# Side-chain swaps in a minibinder for an enterococcal Spx/MgsR protein

Our target was an RNA polymerase-binding regulatory protein of the Spx/MgsR family, from Enterococcus. The site combined helical residues, including K44, L47, F54, D55, N73 and T77, with neighbouring loops, and offered both nonpolar surface and polar partners.

Target sequence, possibly a single domain: MIKVYYLSKTNSGRTAMRWLENHNLEYVDRKITKKNPIKVHEIKKILALAENGFDDLINARTKKFQALEINENECSTEYLIGILIQNPSVIKLPIIIDEKKIVIGFNEREIRCFLSKEYRRTQLLDSGSYYLEE

Starting minibinder, 94 residues: MPRLTDRSLLDDLAELARALAEGKADAEEFSAYGALLLLEAYRRMKRLGREDEFRRLYAEQFDAFQDRFYAEAPDASPGAVRNFERAKALFSEQ

Every structure and outcome here was computed, so any statement about binding is a prediction from a modelled interface, with no measurement behind it.

The binder faced the site mainly with helix 2, flanked by helices 1 and 4. Each variant made one swap in the template, meaning the best design up to that point.

## L48N

We began in helix 2, where the binder's L48 only grazed the target's N73. With asparagine there, the design underperformed in silico. It had no reliable pose, and so slight a contact hardly explained the loss, though leucine's stronger preference for helices may have mattered.

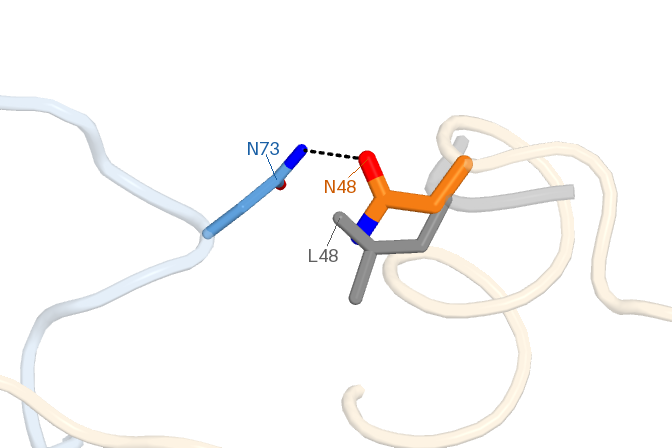
L48N beside the target's N73, with the old side chain gray, the new one orange and target residues blue. Each close-up shows one of several predicted models, with close polar atoms joined by dashes; the discussion ignores those that don't recur across predictions.

## P78D

In helix 4, the binder's P78 rested against the target's K100. Aspartate might pair with a lysine, but the swap was expected to hurt. No trustworthy pose emerged, suggesting that a complementary charge could not replace proline's packing or rigidity.

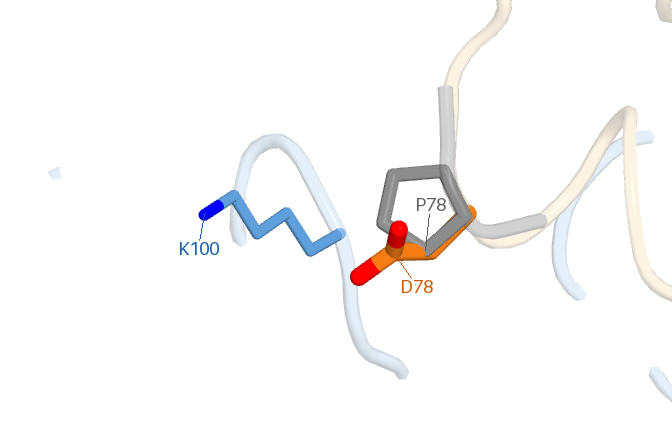
P78D, laid onto the earlier pose, near the target's K100.

## R43G

The binder's R43, in helix 2, lay against the target's loop residue N52. On changing it to glycine, the modelled interface deteriorated sharply, and the binder could not be placed with confidence. Glycine removes the side chain and loosens a helix, and either could have been costly.

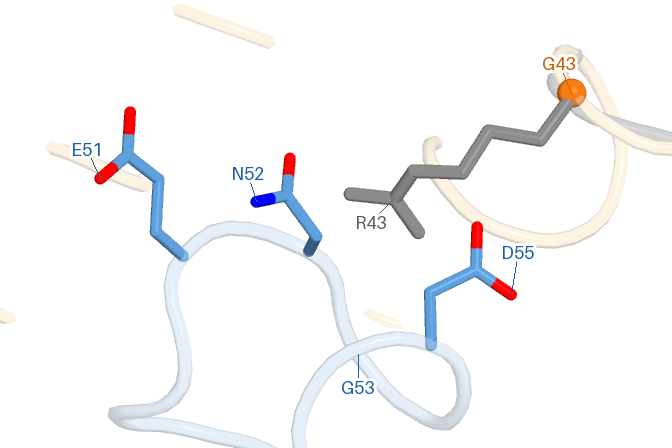
R43G, laid onto the earlier pose, with the target's E51, N52, G53 and D55.

## R82A

Alanine next replaced the binder's R82, a helix 4 residue that just brushed the target's L49. This variant underperformed badly in silico, with no dependable pose. The faint contact did not account for that, although arginine's charge may have suited the acidic residues of the site.

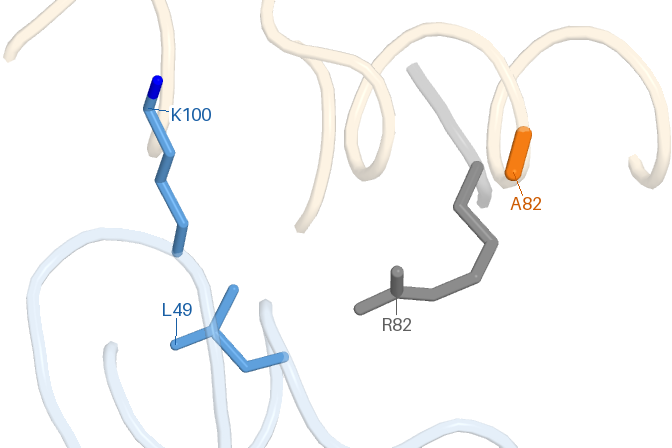
R82A with the target's L49 and K100.

## A32V

The binder's A32, in helix 2, scarcely reached the target's A48. Valine left the modelled interface about as good as before. Both V32 and the binder's L36 now packed against that alanine, so there seemed to be room for bulk but little reward. We kept the template.

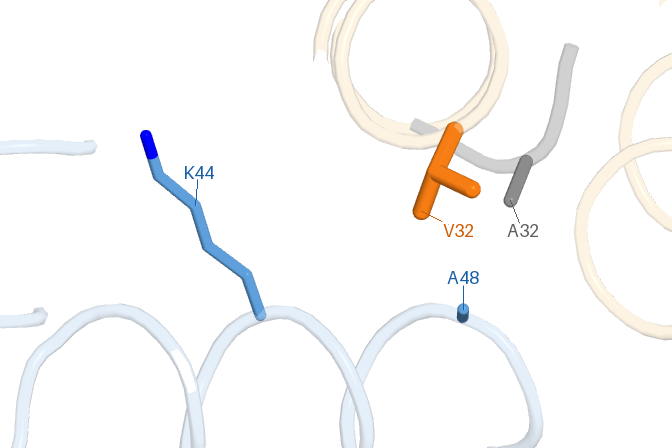
A32V with the target's K44 and A48.

## E29A

Earlier in helix 2, the binder's E29 made marginal contact with the target's K44. Trimming it to alanine was expected to hurt considerably, and the pose became uncertain. Opposite charges attract even without close packing, which may explain why this glutamate mattered.

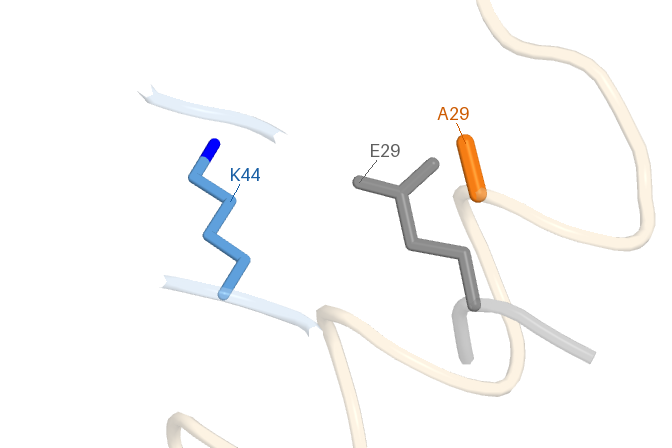
E29A beside the target's K44.

## R47H

From helix 2, the binder's R47 formed a salt bridge with the target's D55 and a hydrogen bond with its N73. With histidine, the modelled interface deteriorated severely. No convincing pose remained, presumably because a shorter, mostly neutral side chain could not serve both partners.

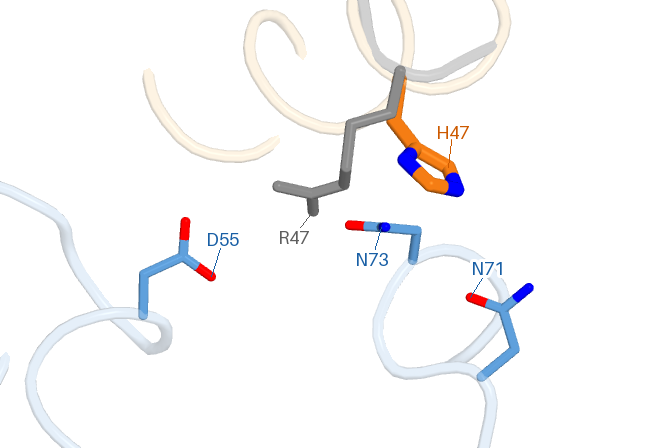
R47H with the target's D55, N71 and N73.

## E40D

The binder's E40, midway along helix 2, packed against the target's F54. Aspartate keeps the charge and is one carbon shorter, and it underperformed in silico by a wide margin. The model settled on no reliable pose. Charge alone was evidently insufficient, and glutamate's reach may have counted.

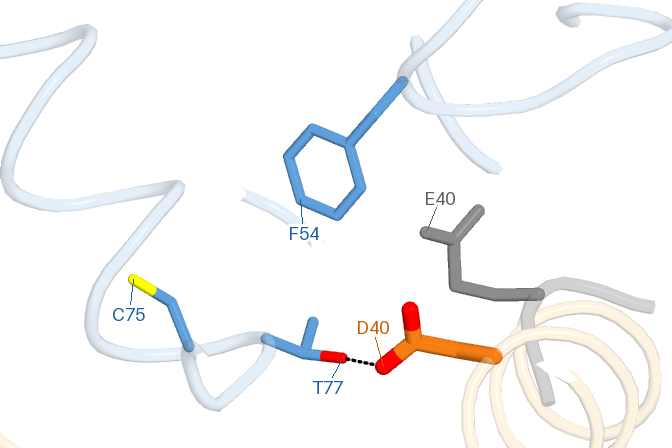
E40D with the target's F54, C75 and T77.

## T5Y

In helix 1, the binder's T5 sat against the target's E74. Putting tyrosine there was expected to hurt. The placement became doubtful, perhaps because a large ring did not fit where a compact polar side chain had been.

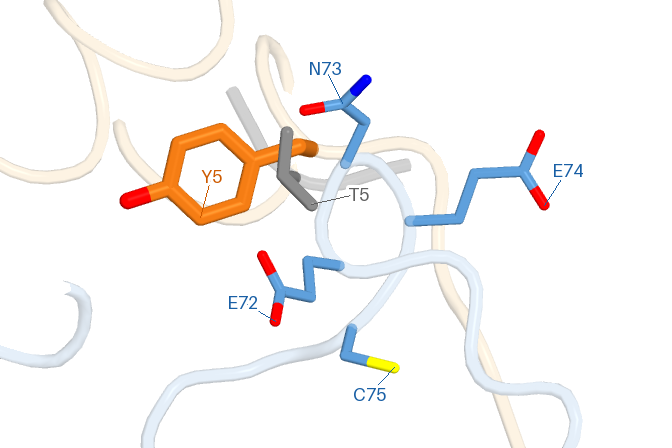
T5Y with the target's E72, N73, E74 and C75.

## D67P

The binder's D67, in helix 3, had no lasting contact with the target. Its proline variant outperformed the template in silico and took its place.

P67 also stayed clear of the target, but contacts appeared elsewhere. The binder's L4 packed on the target's C75, its L48 packed on the target's N73, and its R82 hydrogen-bonded to the backbone of the target's A48. Proline constrains the backbone, so it may have adjusted how the helices sat together.

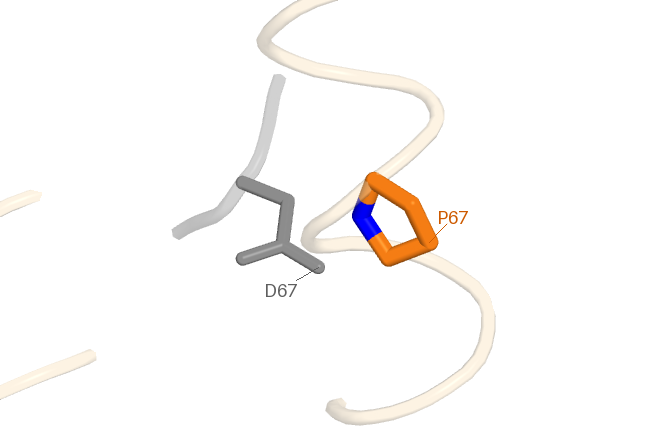
D67P, with no target residue close enough to be drawn.

## R43D

On the template carrying P67, we replaced the binder's R43, which packed against the target's N52, with aspartate. The swap was expected to hurt greatly, and no credible pose was found. Like glycine, aspartate lacks arginine's length and positive charge, and it may also have been repelled by the target's E51 and D55.

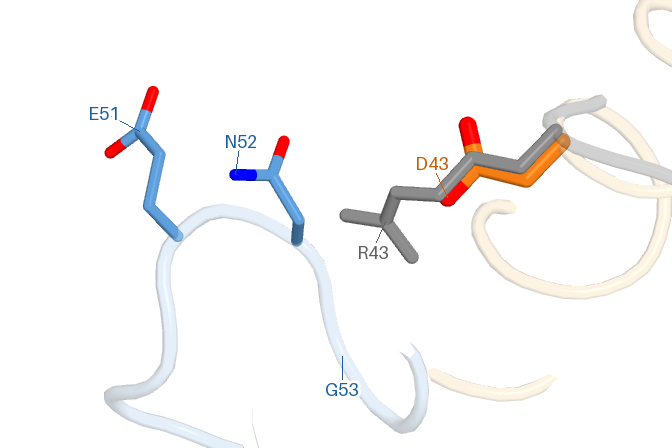
R43D, laid onto the earlier pose, with the target's E51, N52 and G53.

## G79L

In helix 4, the binder's G79 lightly touched the target's A48 and L49. The leucine variant performed on a par with the template in silico and was not kept.

L79 packed on both residues, and the binder's L36 reached the target's A48. However, the binder's L48 and P78 lost their packing, and its R82 lost a hydrogen bond to the target's L49 backbone. The gains and losses apparently cancelled.

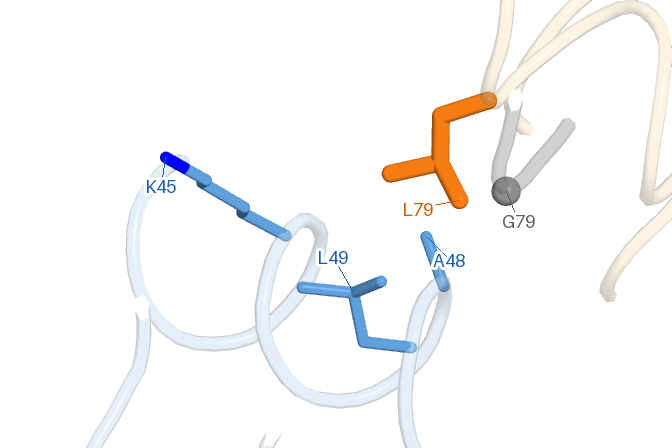
G79L with the target's K45, A48 and L49.

## L48N in the P67 background

By now the binder's L48 packed properly against the target's N73. When asparagine was tried again, the modelled interface deteriorated. N48 barely reached that partner. Both attempts were consistent with leucine's nonpolar bulk and helical preference suiting this position better than a small amide.

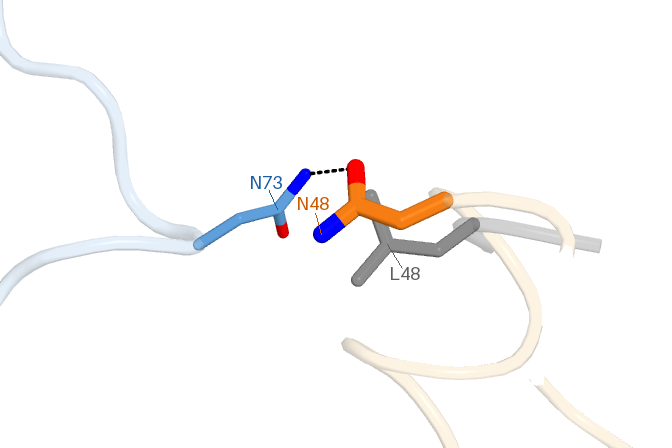
L48N in the P67 background, beside the target's N73.

## R47Y

Tyrosine then replaced the binder's R47, the partner of the target's D55 and N73. The result underperformed heavily in silico and gave no secure pose. Tyrosine, like histidine, can form hydrogen bonds, so the two results pointed to a need for arginine's charge and flexible reach.

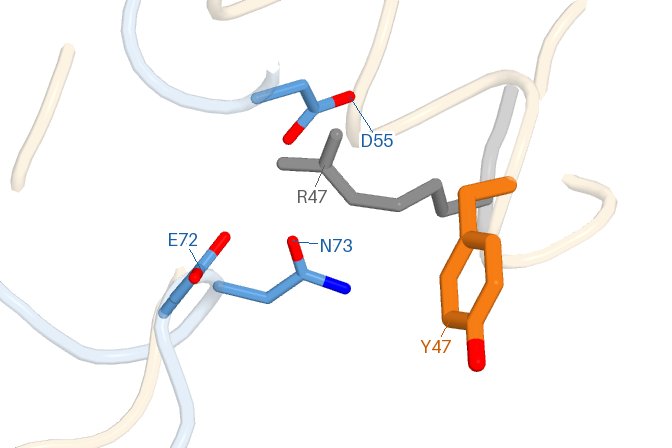
R47Y, laid onto the earlier pose, with the target's D55, E72 and N73.

## L36F

The binder's L36, in helix 2, packed against the target's L47. With phenylalanine the modelled interface improved, and this became the template, carrying P67 and F36.

The ring kept the contact with the target's L47 and extended to its F54, although the binder's L4 lost its packing on the target's C75. A broader side chain probably covered this hydrophobic patch more fully.

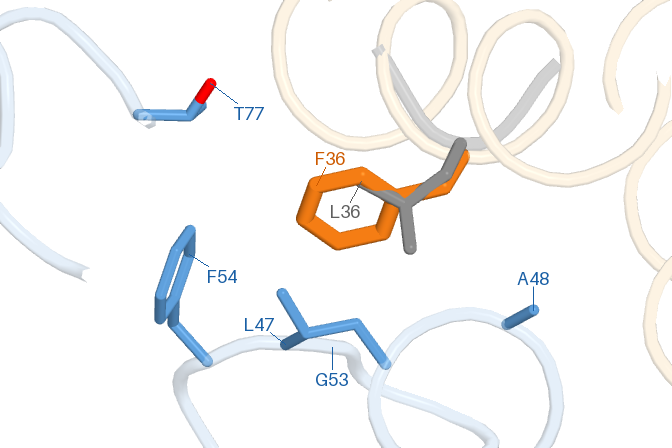
L36F with the target's L47, A48, G53, F54 and T77.

## R44L

The binder's R44, in helix 2, hydrogen-bonded to the backbone of the target's E72 and C75 and packed on its N73. Leucine in its place was expected to hurt substantially.

L44 made no steady contact, and the pose shifted. The binder's M1 and P2 found new packing, but its D12 and L37 lost theirs, and its R47 lost the salt bridge to the target's D55. Leucine's side chain cannot donate hydrogen bonds, so the swap likely removed an anchor.

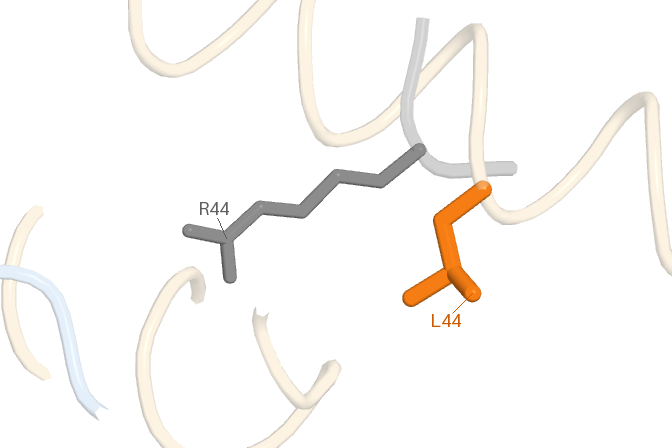
R44L, with the old binder laid onto the new pose and no target residue close enough to be drawn.

## Y33S

Also in helix 2, the binder's Y33 packed on the target's K44 and I81 and hydrogen-bonded to its T77. With serine, the modelled interface deteriorated markedly.

S33 held no steady contact. The binder's R47 gained packing on the target's N73, but its D12 and L37 lost packing, and its E29 lost a salt bridge to the target's K44. A hydroxyl was apparently of little use without the ring to position it and fill the space.

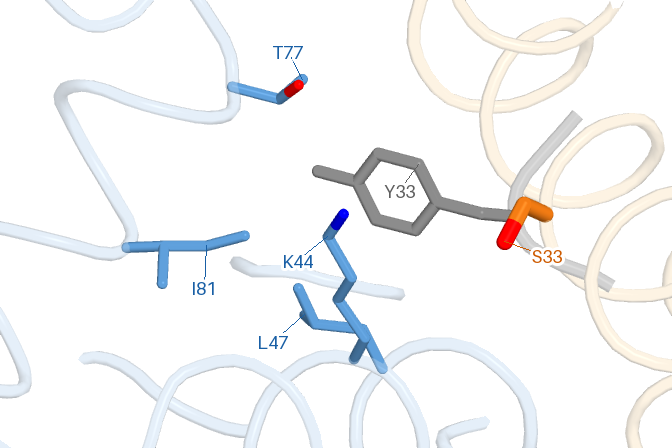
Y33S with the target's K44, L47, T77 and I81.

## E40M

Methionine, long and nonpolar, then replaced the binder's E40 against the target's F54. This variant greatly underperformed in silico, and its pose was unresolved. Since neither charge alone nor length alone had sufficed, the position seemed to need both, perhaps partly to support the binder's nearby arginines.

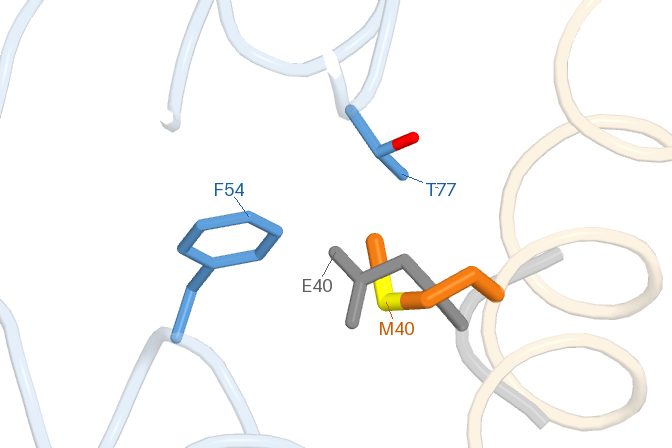
E40M with the target's F54 and T77.

## F54Y

The binder's own F54, in helix 3, made no steady contact with the target. Changing it to tyrosine was expected to help, and the swap was kept. Y54 also remained off the interface, while the binder's R47 gained packing on the target's N73. The effect was presumably indirect, and the contacts did not reveal its cause.

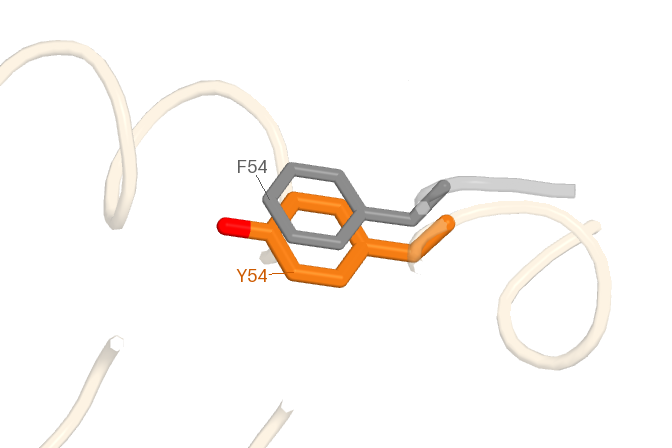
The binder's F54Y, with no target residue close enough to be drawn.

## The resulting design

The best design combined D67P, L36F and F54Y. It far outperformed the starting binder in silico, and its interface was predicted with confidence.

Final sequence: MPRLTDRSLLDDLAELARALAEGKADAEEFSAYGAFLLLEAYRRMKRLGREDEYRRLYAEQFDAFQPRFYAEAPDASPGAVRNFERAKALFSEQ

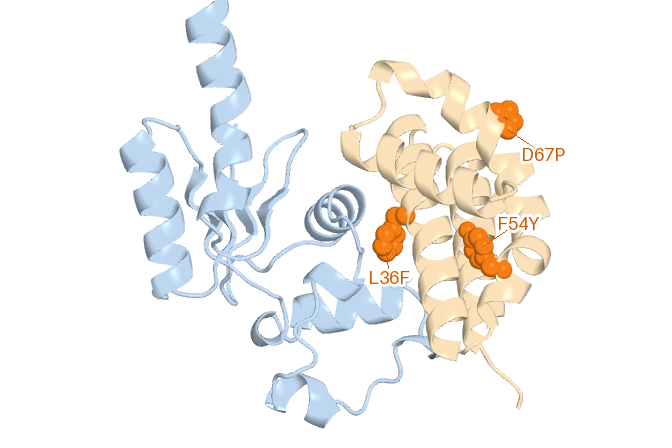
The whole final complex, with the target pale blue, the binder pale orange and side chains that differ from the start as orange spheres.

## What this target wants from a binder

The predictions favored a helix 2 with aromatic side chains at positions 33 and 36. Tyrosine at 33 packed on the target's K44 and hydrogen-bonded to its T77, while phenylalanine at 36 covered the target's L47, G53 and F54.

Further along, they favored arginines: at 43 against the target's N52, at 44 for the backbone of its E72 and C75, and at 47 for its D55 and N73. Glutamate was preferred at 29, opposite the target's K44, and at 40, against its F54. Leucine suited position 48, beside the target's N73.

At the edges, the models favored the binder's compact T5 by the target's N73 and E74, and its P78 against the target's K100. The binder's R82 ended up hydrogen-bonded to the backbone of the target's L49 and A50. The binder's S8, D12, L37, N83 and R86 also made contacts, but were never varied.

The predictions argued against shortening these long side chains, removing their charges, or substituting rings at 5 and 47. Extra bulk at 32 or 79 added packing without a predicted benefit. Positions off the interface deserved attention too, since the models favored proline at 67 and tyrosine at 54 although neither held a steady contact with the target.